Side-chain swaps in an antibody Fv against a FeoA-like protein

The target was a ferrous iron transporter FeoA-like domain-containing protein from the Bacteroidota/Chlorobiota group.

Target sequence: MRLSEAPSNVELLVCEIRTGKEGKRKLNNLGIRTDELLLKISEAKWGPILVKPLSNGNSKIAIGRGIANKIEVSYDG

Starting Fv: VH: QVQLVQSGAEVKKPGASVKVSCKASGYTITDAFLSWVRQAPGQGLEWMGVILGGDAKEYAQKLQGRVTMTTDTSTSTAYMELRSLRSDDTAVYYCARPVDADDVVWGQGTTVTVSS VL: DIQMTQSPSSLSASVGDRVTITCRASEDLEGMVSWYQQKPGKAPKLLIYAADSLLTGVPSRFSGSGSGTDFTLTISSLQPEDFATYYCQQYLGWFTFGQGTKLEIK

The site comprised two stretches of the target: strand and loop from Ser42 to Leu50, and loop, strand and helix from Lys60 to Lys70. Every structure and outcome here was computed, and none was measured at the bench. Numbering is sequential along each chain, and residues without a heavy-chain or light-chain label are the target's.

1. The first design put valine in place of light-chain Tyr91, which lay against Trp46, Gly47 and Arg65. Predicted affinity fell. No reliable pose emerged, but valine was probably too short to cover that surface.

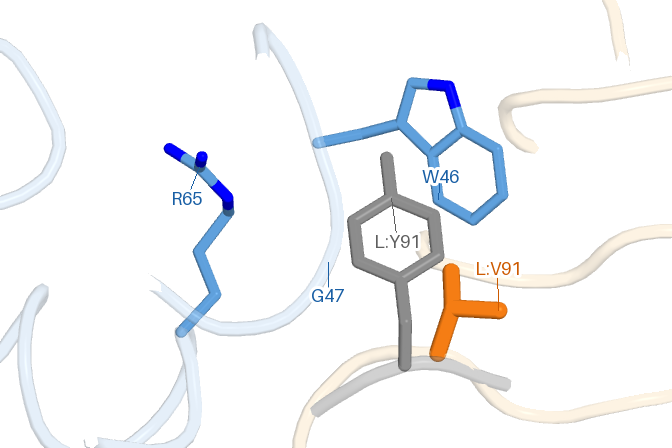
Valine (orange) in place of light-chain Tyr91 (gray), with target Trp46, Gly47 and Arg65 in blue. Each close-up shows one of several predicted models, with close polar atoms joined by dashes; the text counts only contacts that most of the models share.

2. Arginine went in place of light-chain Tyr91, alanine in place of heavy-chain Leu52, which covered Pro48, Ile49, Leu50 and Ala62, and tyrosine in place of heavy-chain Asp55, which grazed Lys60. The modelled interface deteriorated sharply, leaving no dependable pose. Lost packing on both chains may have contributed.

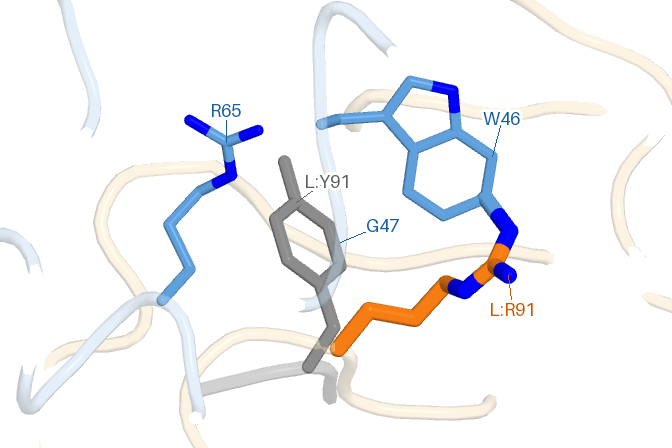
Arginine in place of light-chain Tyr91, with Trp46, Gly47 and Arg65.

3. Leucine was tried in place of light-chain Met32, which rested on Arg65, Gly66 and Asn69. Predicted affinity held about level, and the parent sequence stayed. Leucine kept only Arg65, while heavy-chain Thr30 gained a backbone hydrogen bond to Lys60 and some heavy-chain packing slipped. Methionine's wider reach seemed dispensable.

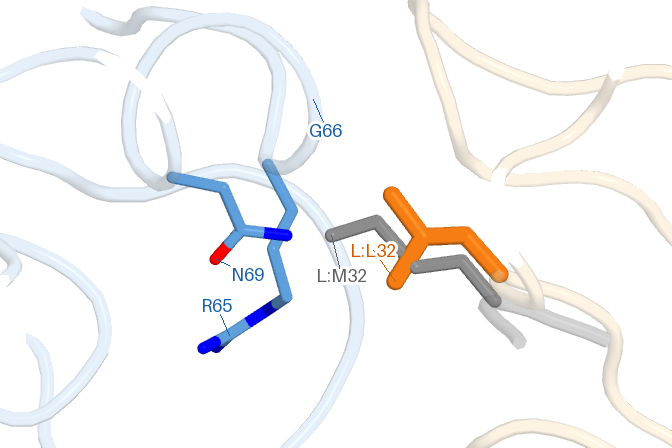
Leucine in place of light-chain Met32, with Arg65, Gly66 and Asn69.

4. This design had tryptophan in place of light-chain Met32, valine in place of heavy-chain Phe33, which contacted Trp46, Gly47 and Pro48, and glutamate in place of heavy-chain Val50, which brushed Pro48. It was expected to be a much weaker binder. Its pose was uncertain, though losing a ring and adding charge beside nonpolar Pro48 were plausible costs.

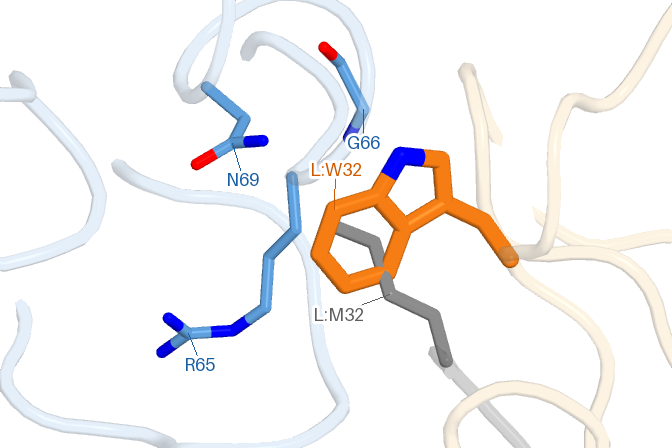
Tryptophan in place of light-chain Met32, with Arg65, Gly66 and Asn69.

5. Lysine went in place of light-chain Tyr49, a framework residue lying against Trp46. Predicted affinity fell steeply. No trustworthy pose remained, suggesting that a flexible, charged chain was a poor substitute for a ring beside the indole.

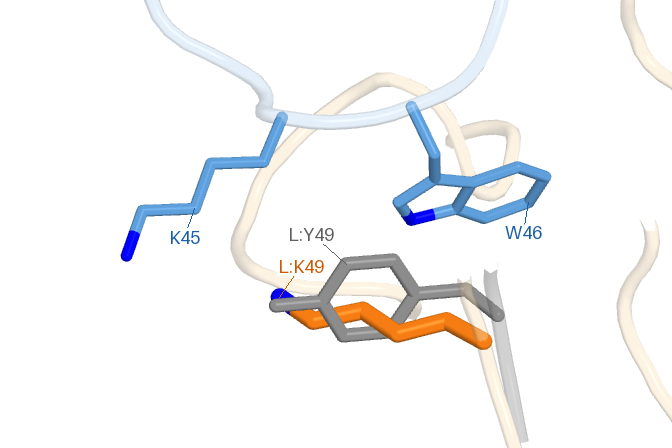
Lysine in place of light-chain Tyr49, overlaid on the parent's pose, with Lys45 and Trp46.

6. Three swaps came together: serine in place of heavy-chain Asp55 near Lys60, and, around Trp46, phenylalanine in place of light-chain Tyr49 and histidine in place of light-chain Tyr91. The modelled interface deteriorated and the pose was unresolved. Keeping rings at both light-chain positions was apparently insufficient, though no single swap could be blamed.

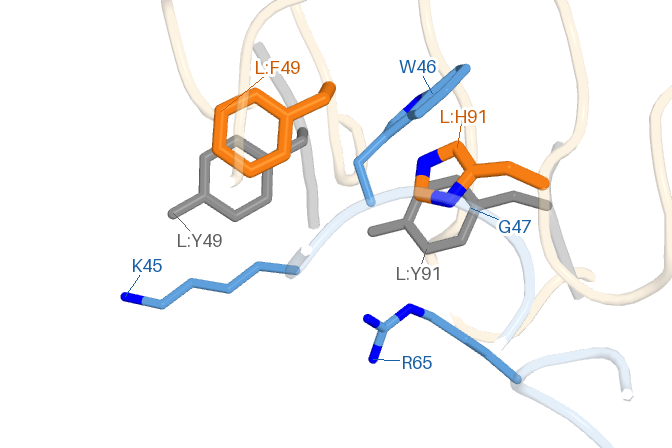
Histidine and phenylalanine in place of light-chain Tyr91 and Tyr49, with target Lys45, Trp46, Gly47 and Arg65.

7. Glutamate was tried in place of light-chain Tyr91, the ring over Trp46, Gly47 and Arg65. A weaker binder was predicted, with no settled pose. Any attraction to Arg65 presumably failed to repay the lost aromatic surface.

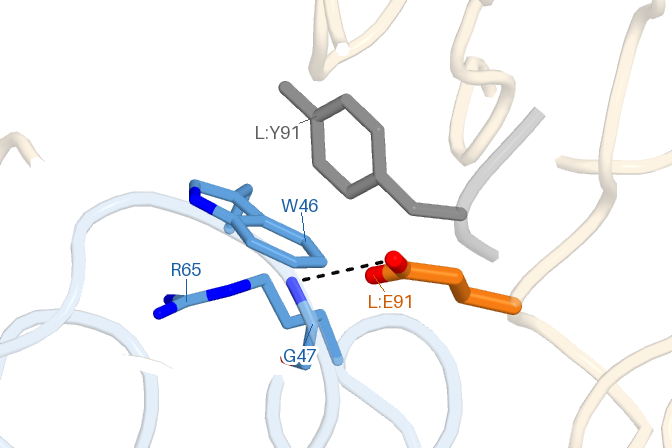
Glutamate in place of light-chain Tyr91, with Trp46, Gly47 and Arg65.

8. Tyrosine went in place of heavy-chain Phe33 and phenylalanine in place of heavy-chain Leu52, both neighbours of Pro48, with arginine in place of light-chain Ser34, which skimmed Trp46. Predicted affinity fell a long way. All three swaps added bulk, so crowding was possible, but there was no firm pose to check.

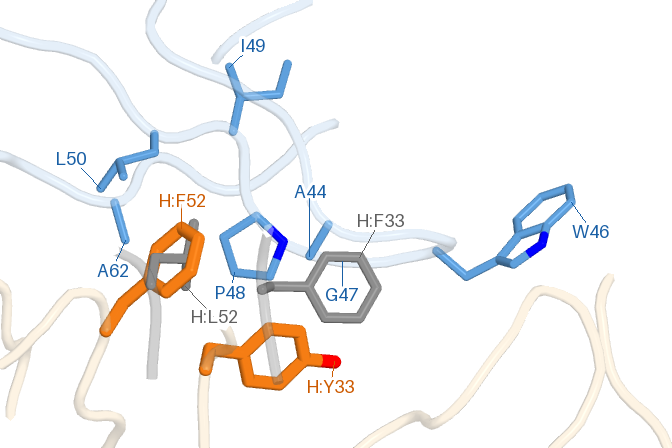
Phenylalanine and tyrosine in place of heavy-chain Leu52 and Phe33, with target residues including Trp46, Pro48 and Leu50.

9. The sole swap was asparagine in place of heavy-chain Phe33, which sat on Trp46, Gly47 and Pro48. The modelled interface deteriorated, without a convincing pose. A small polar amide probably could not replace the ring's hydrophobic packing.

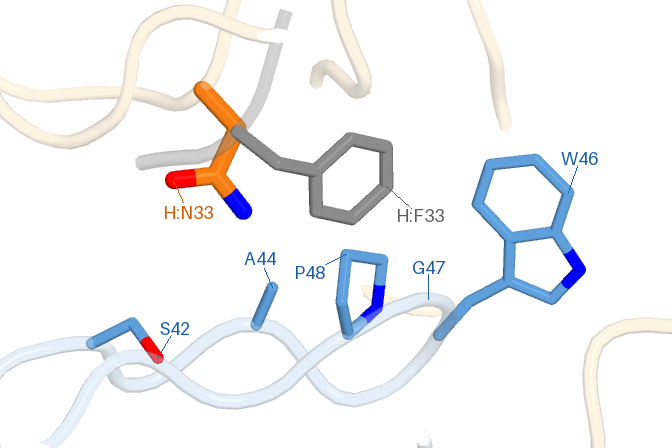
Asparagine in place of heavy-chain Phe33, with Ser42, Ala44, Trp46, Gly47 and Pro48.

10. Valine went in place of heavy-chain Ala56, which lightly touched Leu50 and Lys60 through Ala62, and serine in place of light-chain Leu92, which met Gly66 through packing and a backbone hydrogen bond. Predicted affinity rose, and this became the parent sequence. The valine settled against Leu50, Lys60 and Ala62, the serine bonded backbone to backbone with Arg65 and Gly66, and heavy-chain Asp55 gained a salt bridge to Lys60. Fuller packing, a closer backbone fit or both could have helped.

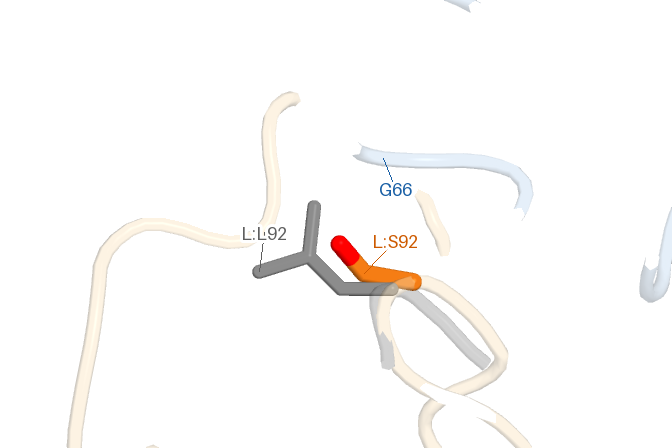
Serine in place of light-chain Leu92, with Gly66.

11. Next came arginine in place of heavy-chain Leu52, which covered Pro48, Leu50 and Ala62, glutamate in place of heavy-chain Asp102, which had a backbone hydrogen bond to Trp46, and alanine in place of light-chain Tyr49, also against Trp46. A far weaker binder was expected, and no pose was credible. Charge on a nonpolar patch and the missing tyrosine ring were likely liabilities.

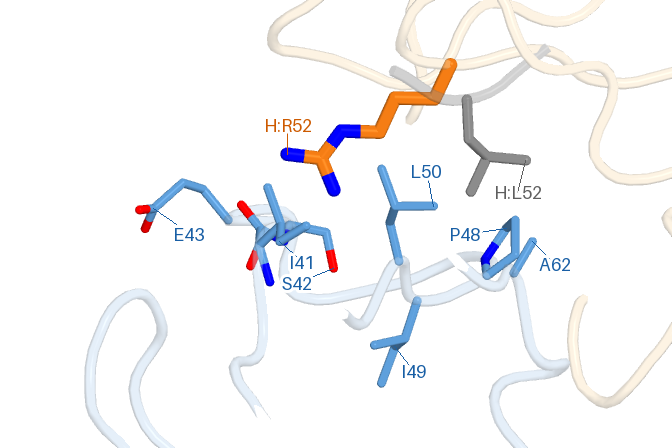
Arginine in place of heavy-chain Leu52, overlaid on the parent's pose, with target residues including Pro48, Leu50 and Ala62.

12. Serine went in place of heavy-chain Val99, which had no lasting target contact. The modelled interface improved, and the swap was carried forward. Serine made no steady contact either. Heavy-chain Asp102 gained a salt bridge to Lys45 as heavy-chain Ala101 let go of that lysine, and heavy-chain Leu52 regained Ile49. The benefit was probably indirect, through a reshaped CDR-H3.

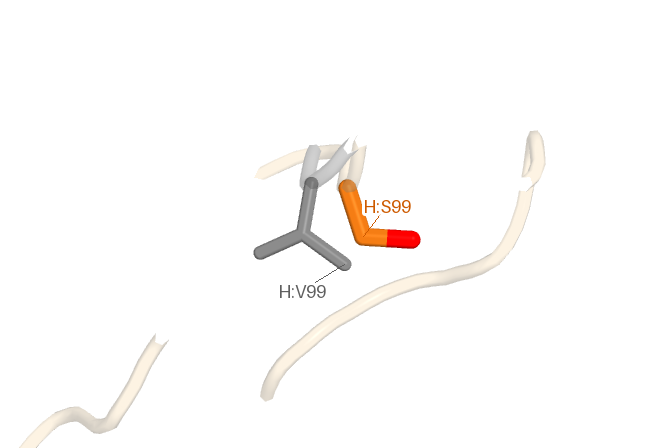
Serine in place of heavy-chain Val99, with no target residue near enough to draw.

13. This design put proline in place of heavy-chain Gly53, whose backbone bonded to Lys60, aspartate in place of heavy-chain Gly54, which lacked steady contacts, and tyrosine in place of light-chain Phe95, which touched Trp46, Gly47 and Pro48. Predicted affinity fell. The proline traded its bond for Leu50 packing, the aspartate paired with Lys60, and the tyrosine hydrogen-bonded to Trp46's backbone. These gains perhaps failed to offset lost packing on Trp46.

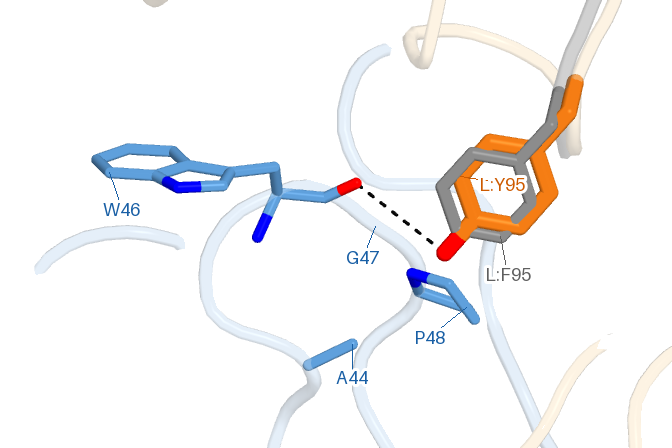
Tyrosine in place of light-chain Phe95, with Ala44, Trp46, Gly47 and Pro48.

14. Leucine went in place of heavy-chain Pro98, which touched Ala44 and Trp46, aspartate in place of light-chain Gly93, which had no regular partner, and phenylalanine in place of light-chain Trp94, which covered Pro48, Ala62 and Ile63. Expected to be a stronger binder, this became the parent sequence. The leucine kept Ala44, the phenylalanine kept Pro48 and Ala62, and the aspartate stayed unengaged. Heavy-chain Phe33 moved from Trp46 and Gly47 to Glu43 and Ala44, and heavy-chain Ser99 gained a backbone bond with Lys45. That resettling may explain the gain, which no swap could claim alone.

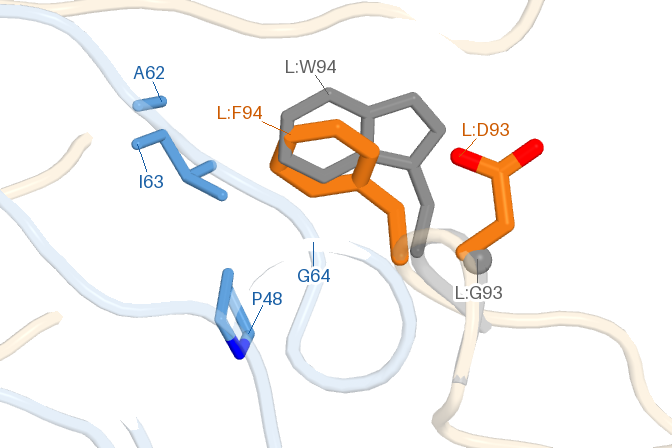
Phenylalanine and aspartate in place of light-chain Trp94 and Gly93, with target Pro48, Ala62, Ile63 and Gly64.

15. Glycine went in place of heavy-chain Ser99 and glutamate in place of heavy-chain Asp102, both partners of Lys45, with methionine in place of light-chain Phe95, which lay on Gly47 and Pro48. The modelled interface deteriorated badly. The glycine only grazed the target, the other two lost steady contact, and heavy-chain Asp100 lost its backbone bond to Glu43. CDR-H3 had seemingly loosened, despite keeping its charge.

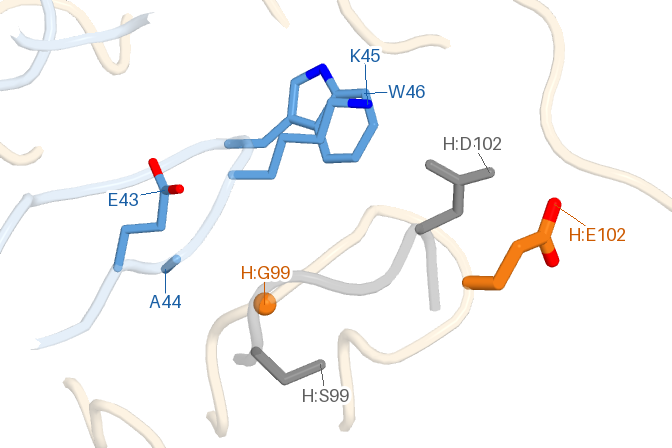
Glycine and glutamate in place of heavy-chain Ser99 and Asp102, with target Glu43 through Trp46.

16. Phenylalanine was tried in place of heavy-chain Leu98, which met Ala44, with histidine in place of light-chain Tyr91, still on Trp46, Gly47 and Arg65. Predicted affinity fell sharply. Both new rings engaged only Trp46, the histidine also bonding to its backbone, and heavy-chain contacts with Glu43 disappeared. Narrower coverage of the site was a likely cost.

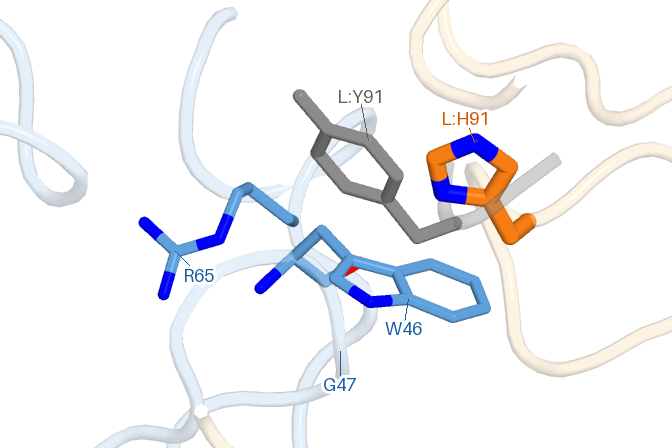
Histidine in place of light-chain Tyr91, with Trp46, Gly47 and Arg65.

17. Asparagine went in place of heavy-chain Asp55, the salt-bridge partner of Lys60, tyrosine in place of light-chain Ser34, at the edge of Trp46, and glutamate in place of light-chain Phe94, on Pro48 and Ala62. The result was expected to be a much weaker binder. The tyrosine pressed against Trp46, but the other two disengaged and the pose shifted, losing heavy-chain packing on Glu43 and Ala44. Removing an ion pair and a hydrophobic contact probably contributed.

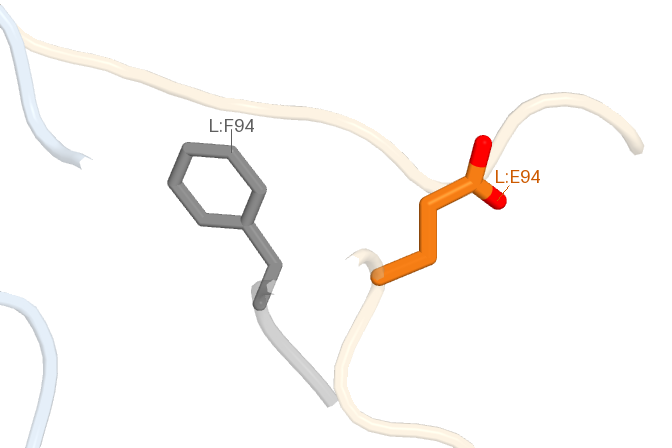
Glutamate in place of light-chain Phe94, with the old binder overlaid on the new pose and no target residue near enough to draw.

Design 14 was the best overall, with a confidently modelled interface and predicted affinity far above the start. It carried heavy-chain Val56, Leu98 and Ser99, and light-chain Ser92, Asp93 and Phe94.

Final Fv: VH: QVQLVQSGAEVKKPGASVKVSCKASGYTITDAFLSWVRQAPGQGLEWMGVILGGDVKEYAQKLQGRVTMTTDTSTSTAYMELRSLRSDDTAVYYCARLSDADDVVWGQGTTVTVSS VL: DIQMTQSPSSLSASVGDRVTITCRASEDLEGMVSWYQQKPGKAPKLLIYAADSLLTGVPSRFSGSGSGTDFTLTISSLQPEDFATYYCQQYSDFFTFGQGTKLEIK

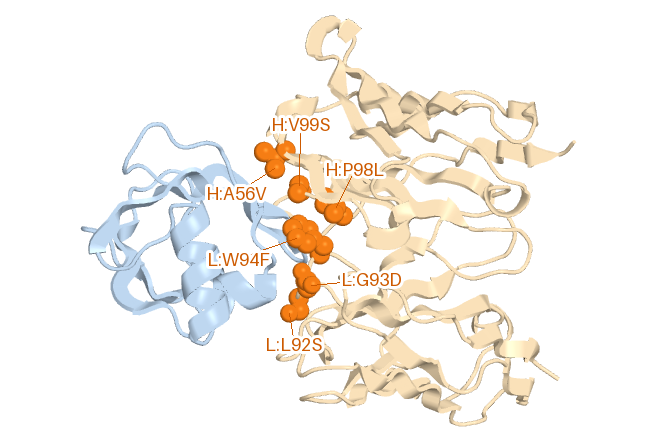
The final complex, with the target pale blue, the binder pale orange and the changed side chains as orange spheres.

The predictions favored aromatic cover around Trp46, Gly47 and Pro48, supplied by light-chain Tyr49, Tyr91, Phe94 and Phe95 and heavy-chain Phe33. Beside these they favored aliphatic side chains, with heavy-chain Leu52 and Val56 at target Leu50 and heavy-chain Leu98 at Ala44. Heavy-chain Asp55 and Asp102 paired with target Lys60 and Lys45, while small serines at light-chain position 92 and heavy-chain position 99 accompanied backbone hydrogen bonds.

The clearest thing to avoid was trading the rings at light-chain positions 49 and 91 or heavy-chain position 33 for small or charged side chains. Adding charge near Pro48, or enlarging several interface residues at once, also went with lower predicted affinity, though that evidence came only from combined swaps.